User: A glutamate, flanked by the binder's lysine and arginine side chains, stands out on this DUF4258 domain-containing protein from Bacillaceae.

Target: MFDKKQLKDFMKERFSLTVDTRMIGEETVLLYHEELDESLISKDMLQQLPNPVLFQTYIYNKQSEWIIGVALESETNNPLFLICLKDGERVYSRNLK

Starting minibinder: MLTFEEKVEKTARRKAKEYKAQGLSLDEALKAYRDLYNSSANSTVIDKEVYEEALKLIKKLYN

In silico complex, binder last:
Amino acid sequence: MFDKKQLKDFMKERFSLTVDTRMIGEETVLLYHEELDESLISKDMLQQLPNPVLFQTYIYNKQSEWIIGVALESETNNPLFLICLKDGERVYSRNLK
Amino acid sequence: MLTFEEKVEKTARRKAKEYKAQGLSLDEALKAYRDLYNSSANSTVIDKEVYEEALKLIKKLYN
């Protein structure tokens, strides 16, 4: 399961950012492959993800706008894929399964 | 694999069906879909062009 504590650890480890978890916005949404932006999530990655995909998305706005999307397996909530955007640009992505 | 038109059609028909099953009026369905897209988190992973055209098509399909 990926939560705000794991997000805080990820942001510190990957970007050397100390994040206040109380300032993190969180939303969960179920999205079908045909709704997803292929410039952000490649066709090859989509083929490895279920359809629909359960997305848990985190927003952190301090000096930059950070958006971290985590694709989850719907029954287990196991993280499958992570994408990180800084000011609208993809700065990181990783297959987590 | 899917063309743009196919993505729009598939999305709009599914959303219209889902919102009708919930008993939403057209105005409520359009608001619900706009709210889904306009959450700051979701607008970054949803294809904007598919969303815009699907919104228009939902309006045509609903009644």

How do they meet?

Expert: That glutamate is the target's E34, facing K7, K10 and R14 on the binder's first helix. A binder loop covers hydrophobic strand residues nearby. All structures and outcomes here are computed predictions, not measurements.

User: The first trial is I46N, where the binder's loop rests against target L31. What happens?

Expert: It is predicted to be deleterious relative to the parent sequence, meaning the best design so far. No reliable pose emerges; asparagine may be too polar, or poorly shaped, to sit beside leucine.

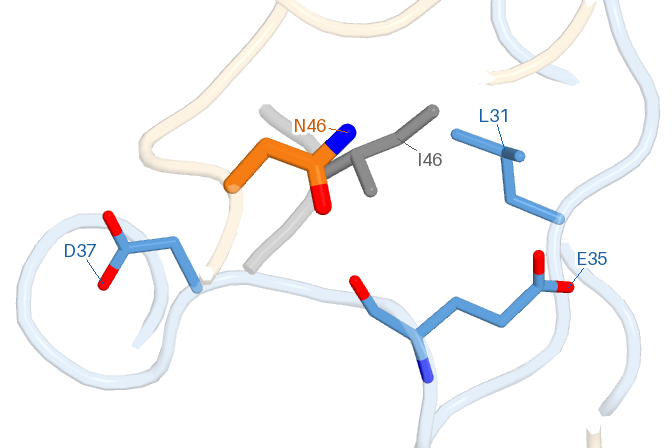
I46N overlaid on the earlier pose, with the old side chain gray, the new one orange, and target L31, E35 and D37 blue. Only one of the repeated predictions is pictured each time, with dashes for its possible hydrogen bonds; only those that persist from model to model count as bonds in the text.

User: What about S40G, in a loop serine that grazes target I59 and I67?

Expert: The prediction is neutral, so the parent sequence stands. Glycine's backbone hydrogen-bonds to target E27, and binder A41 reaches target I67, without evident gain.

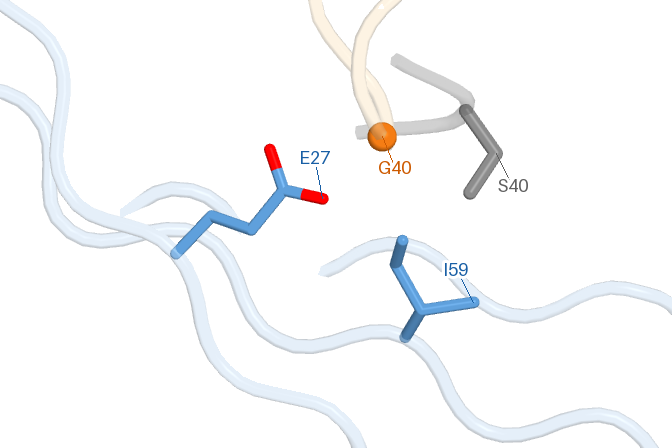
S40G with target E27 and I59.

User: Binder Y33, in the second helix, has no steady target contact. How does Y33V fare?

Expert: It is predicted to be strongly deleterious, and the binder cannot be placed reliably. The large ring may support the binder's own fold.

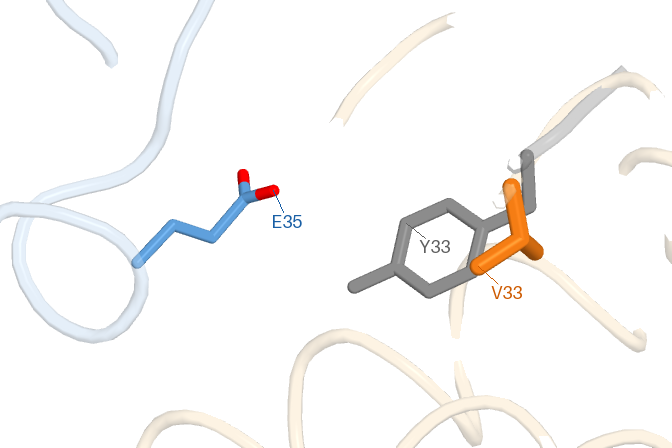
Y33V overlaid on the earlier pose, with target E35.

User: And L2I, where the binder's N-terminal loop brushes target E34?

Expert: That mutation is predicted to be neutral. Isoleucine makes no lasting contact, suggesting a peripheral position.

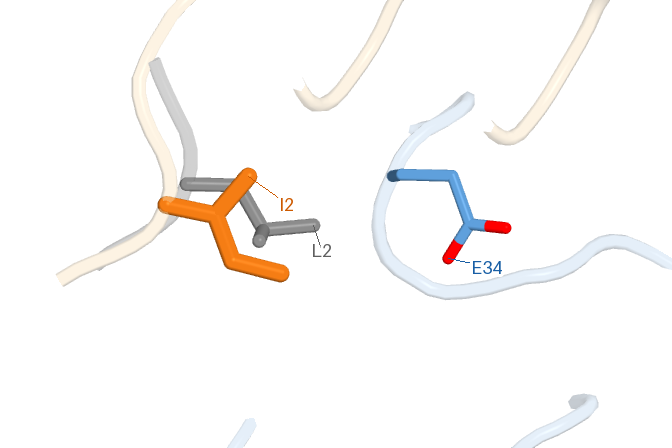
L2I with target E34.

User: N42K replaces a loop residue lying against target V29. What follows?

Expert: The expected effect is neutral. Lysine leaves V29 and only skims target I59 and I67, so the original contact seems dispensable.

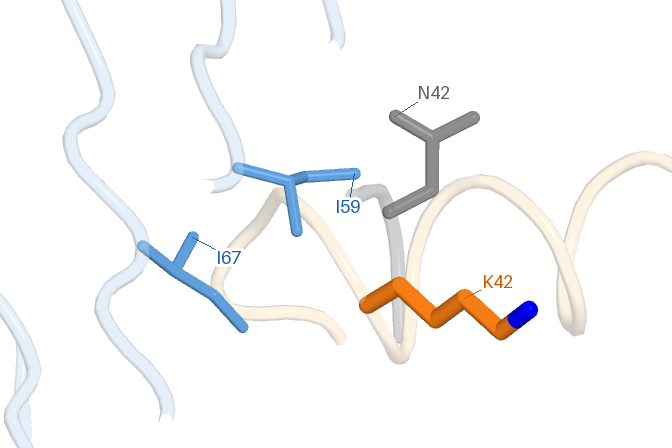
N42K with target I59 and I67, the old binder overlaid on the new pose.

User: Binder D47, in the loop, shares a backbone hydrogen bond with target E35. What does D47V do?

Expert: It is predicted to be strongly deleterious, leaving no dependable pose. Valine has the same backbone groups, so aspartate's side chain may help shape the loop for that bond.

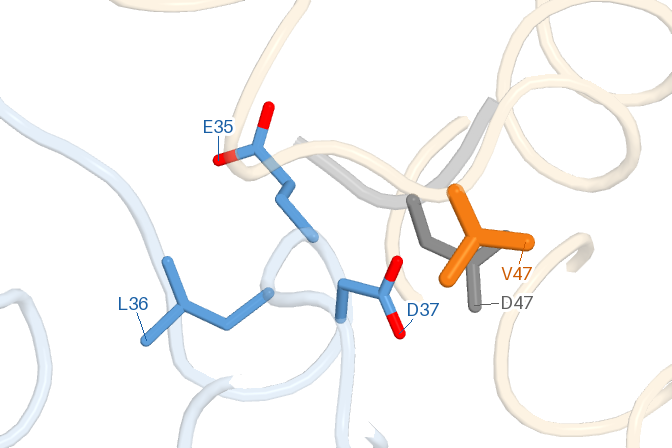
D47V with target E35, L36 and D37.

User: How about E18V, where the first helix lightly meets target Y32?

Expert: This one is predicted to be neutral. Valine has no steady contact, and binder K15 takes over R14's salt bridge to target E35, while R14 settles against target E34. The exchange plausibly evens out.

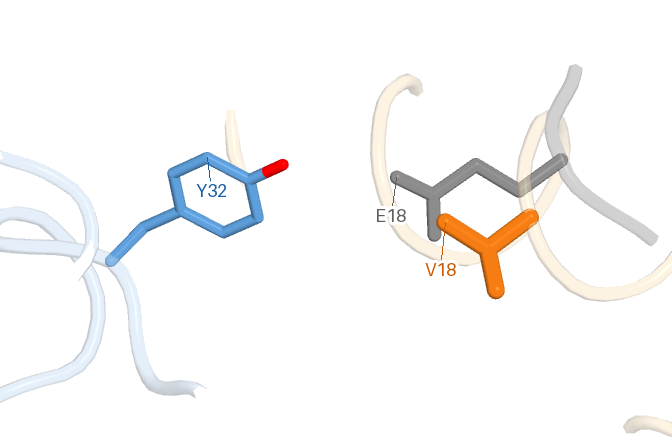
E18V with target Y32.

User: Binder V50, in the third helix, grazes target E34. What of V50Y?

Expert: The prediction is strongly deleterious, with no trustworthy pose. A bulky ring may not fit in valine's space.

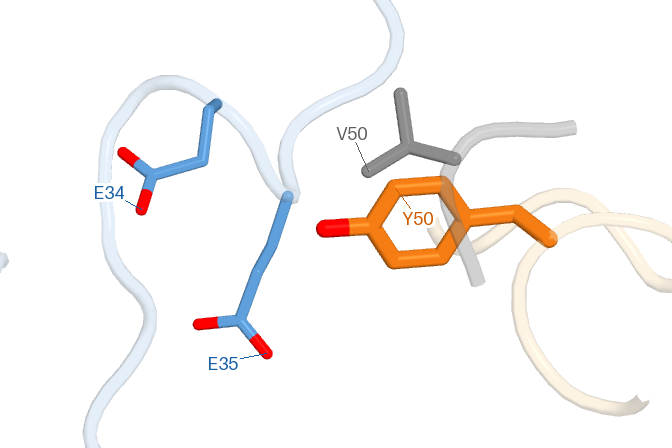
V50Y with target E34 and E35.

User: I46T returns to the loop isoleucine beside target L31. How does it compare?

Expert: It is predicted to be neutral. Threonine leans on target E35 instead. Like isoleucine, and unlike asparagine, it branches at the beta carbon, so shape may matter more here than hydrophobicity alone.

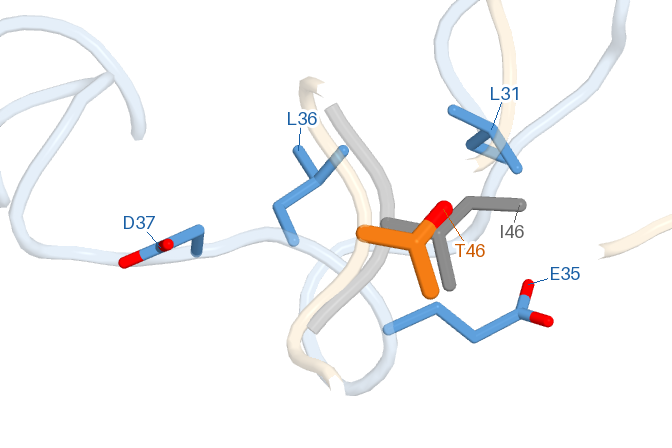
I46T with target L31, E35, L36 and D37.

User: Binder V45, in the loop, contacts target L36 and hydrogen-bonds to target D37, backbone to backbone. What about V45L?

Expert: It is predicted to be beneficial and joins the parent sequence. Leucine keeps the hydrogen bond and now meets target L31, its longer side chain probably reaching the hydrophobic strand surface better.

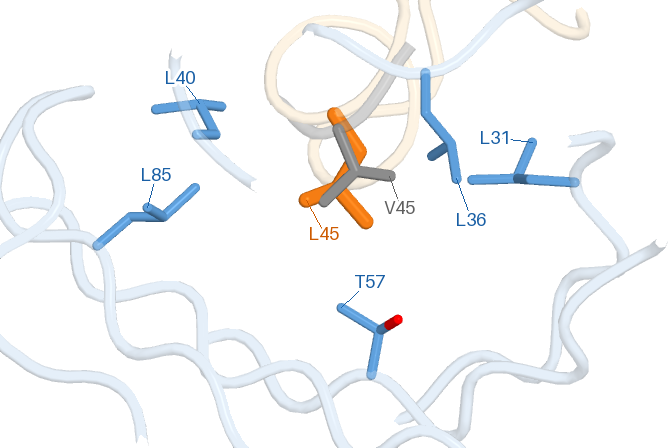
V45L with target L31, L36, L40, T57 and L85.

User: In this parent sequence, binder S40 brushes target E27, I59 and I67. What does S40G do here?

Expert: This time it is predicted to be beneficial, and it is carried forward. Glycine only skims target E27 and I59, while binder A41 gains target I67. That gain also accompanies the neutral trial, so it cannot alone explain the difference; perhaps glycine's flexibility helps once binder L45 is present.

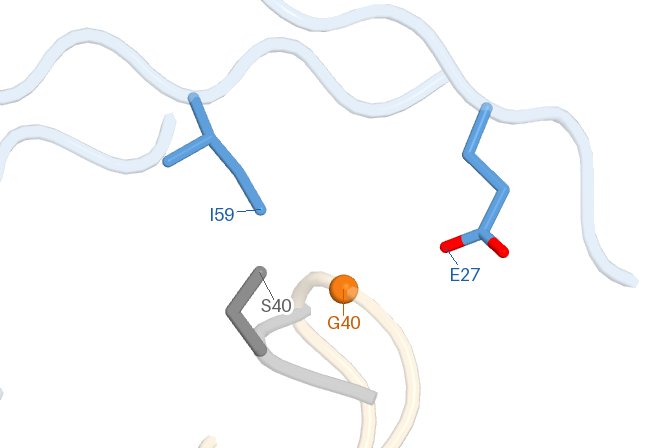
S40G in the V45L background, with target E27 and I59.

User: And G40K, replacing that glycine and its faint contacts with target E27 and I59?

Expert: The mutation is predicted to be deleterious. Lysine lies against target I59 and forms a salt bridge with target E65, while binder N42 and L45 gain target V29 and F55, respectively. However, binder A41 loses target I67, and binder I46 loses target E35. The rearranged loop may cost more than the new contacts repay.

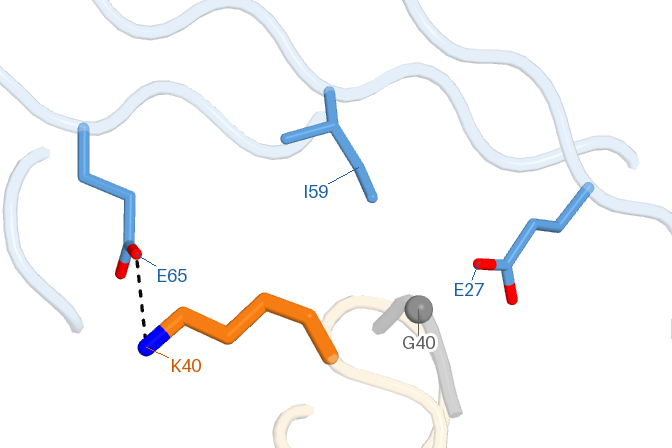
G40K with target E27, I59 and E65.

User: Binder T11, in the first helix, lightly contacts target E34 and E35. How does T11R fare?

Expert: A strongly deleterious effect is predicted. Arginine forms a salt bridge with target E35, but binder R14 and I46 both lose hold of that glutamate. Binder N42 and L45 again gain target V29 and F55. Arginine may simply displace better-placed partners.

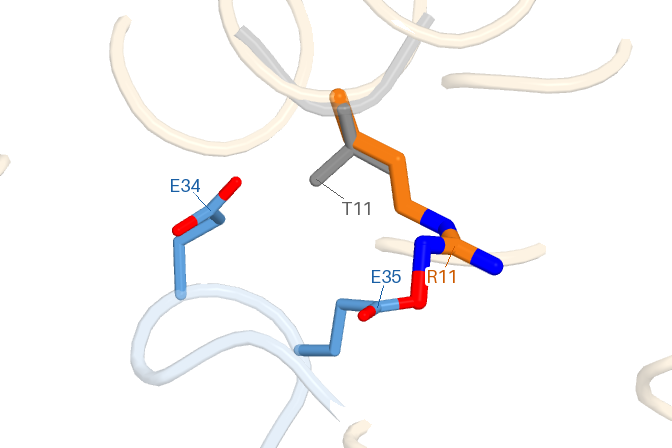
T11R with target E34 and E35.

User: What about L36F, at a second-helix binder position without steady target contact?

Expert: It is predicted to be strongly beneficial and enters the parent sequence. Phenylalanine reaches target V29 and L31, probably burying hydrophobic surface that leucine leaves uncovered.

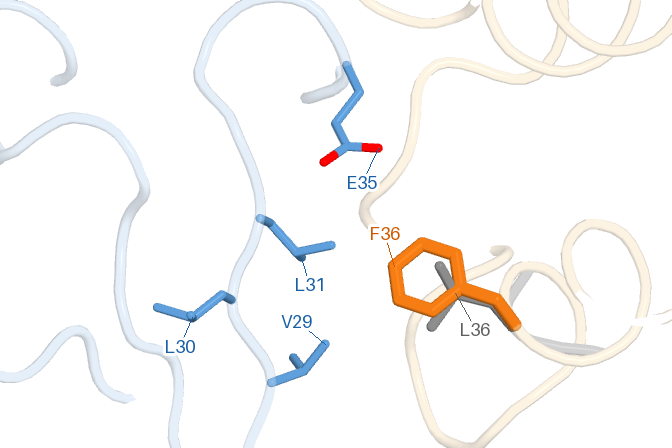
L36F with target V29, L30, L31 and E35.

User: F36W changes the ring resting on target V29 and L31. What is the result?

Expert: The prediction is neutral, so phenylalanine stays. Tryptophan keeps both contacts, while binder S39 loses its hydrogen bond to target E27. Either ring seems sufficient to cover the patch.

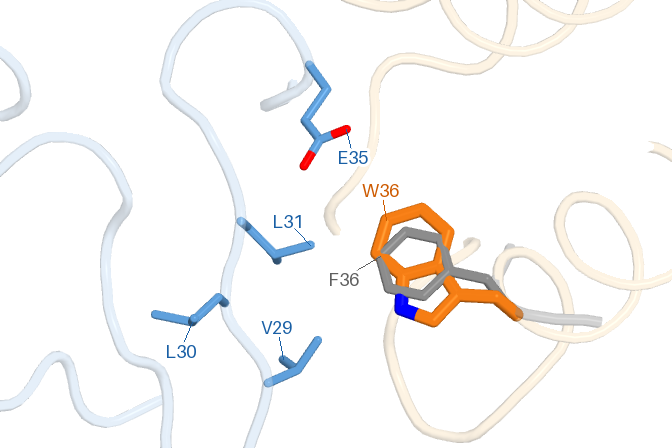
F36W with target V29, L30, L31 and E35.

User: And T44A, where the binder's loop sits against target I67 and L85?

Expert: It is predicted to be neutral and is not kept. Alanine only grazes target L40, I67 and L85, suggesting that threonine's closer fit contributes little.

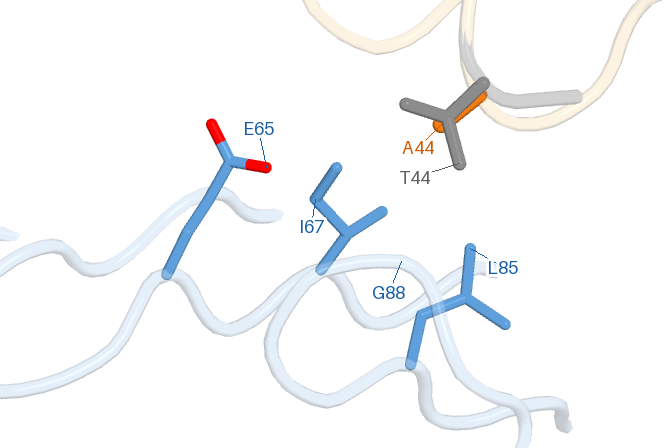
T44A with target E65, I67, L85 and G88.

User: Which design is best overall?

Expert: The one carrying L36F, S40G and V45L. It is predicted to bind far better than the starting design, with a confidently modelled interface.

Final sequence: MLTFEEKVEKTARRKAKEYKAQGLSLDEALKAYRDFYNSGANSTLIDKEVYEEALKLIKKLYN

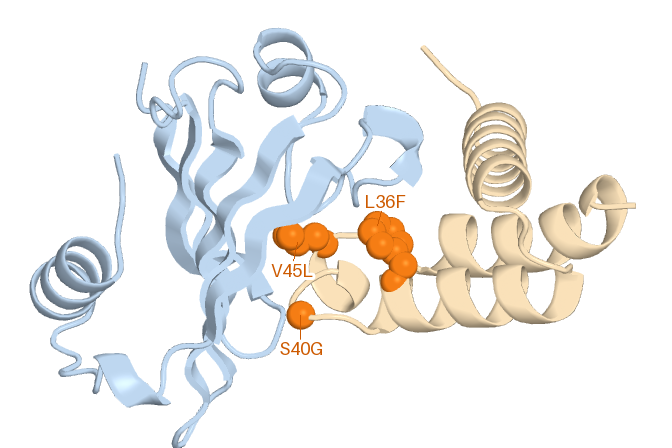
The final complex, with the target pale blue, the binder pale orange, and side chains that differ from the start as orange spheres.

User: What does this target want from a binder?

Expert: The predictions favor hydrophobic cover for target V29 and L31, supplied by an aromatic ring at binder position 36 and leucine at 45. Alongside that leucine they favor glycine at 40, with binder A41 against target T57, I59 and I67. Binder position 46 accepts a beta-branched side chain, isoleucine or threonine.

Along the acidic stretch, the favored design keeps backbone hydrogen bonds from binder L45 and D47 to target D37 and E35. It also retains a basic first helix: binder K7 pairs with target E38, binder R14 pairs with target E34 and E35, and binder K10 rests against E34.

In the binder, the predictions argue against lysine at 40 or arginine at 11, despite their new salt bridges, and against asparagine at 46 or tyrosine at 50. They also favor keeping Y33 and D47, whose side chains may hold the binder in shape.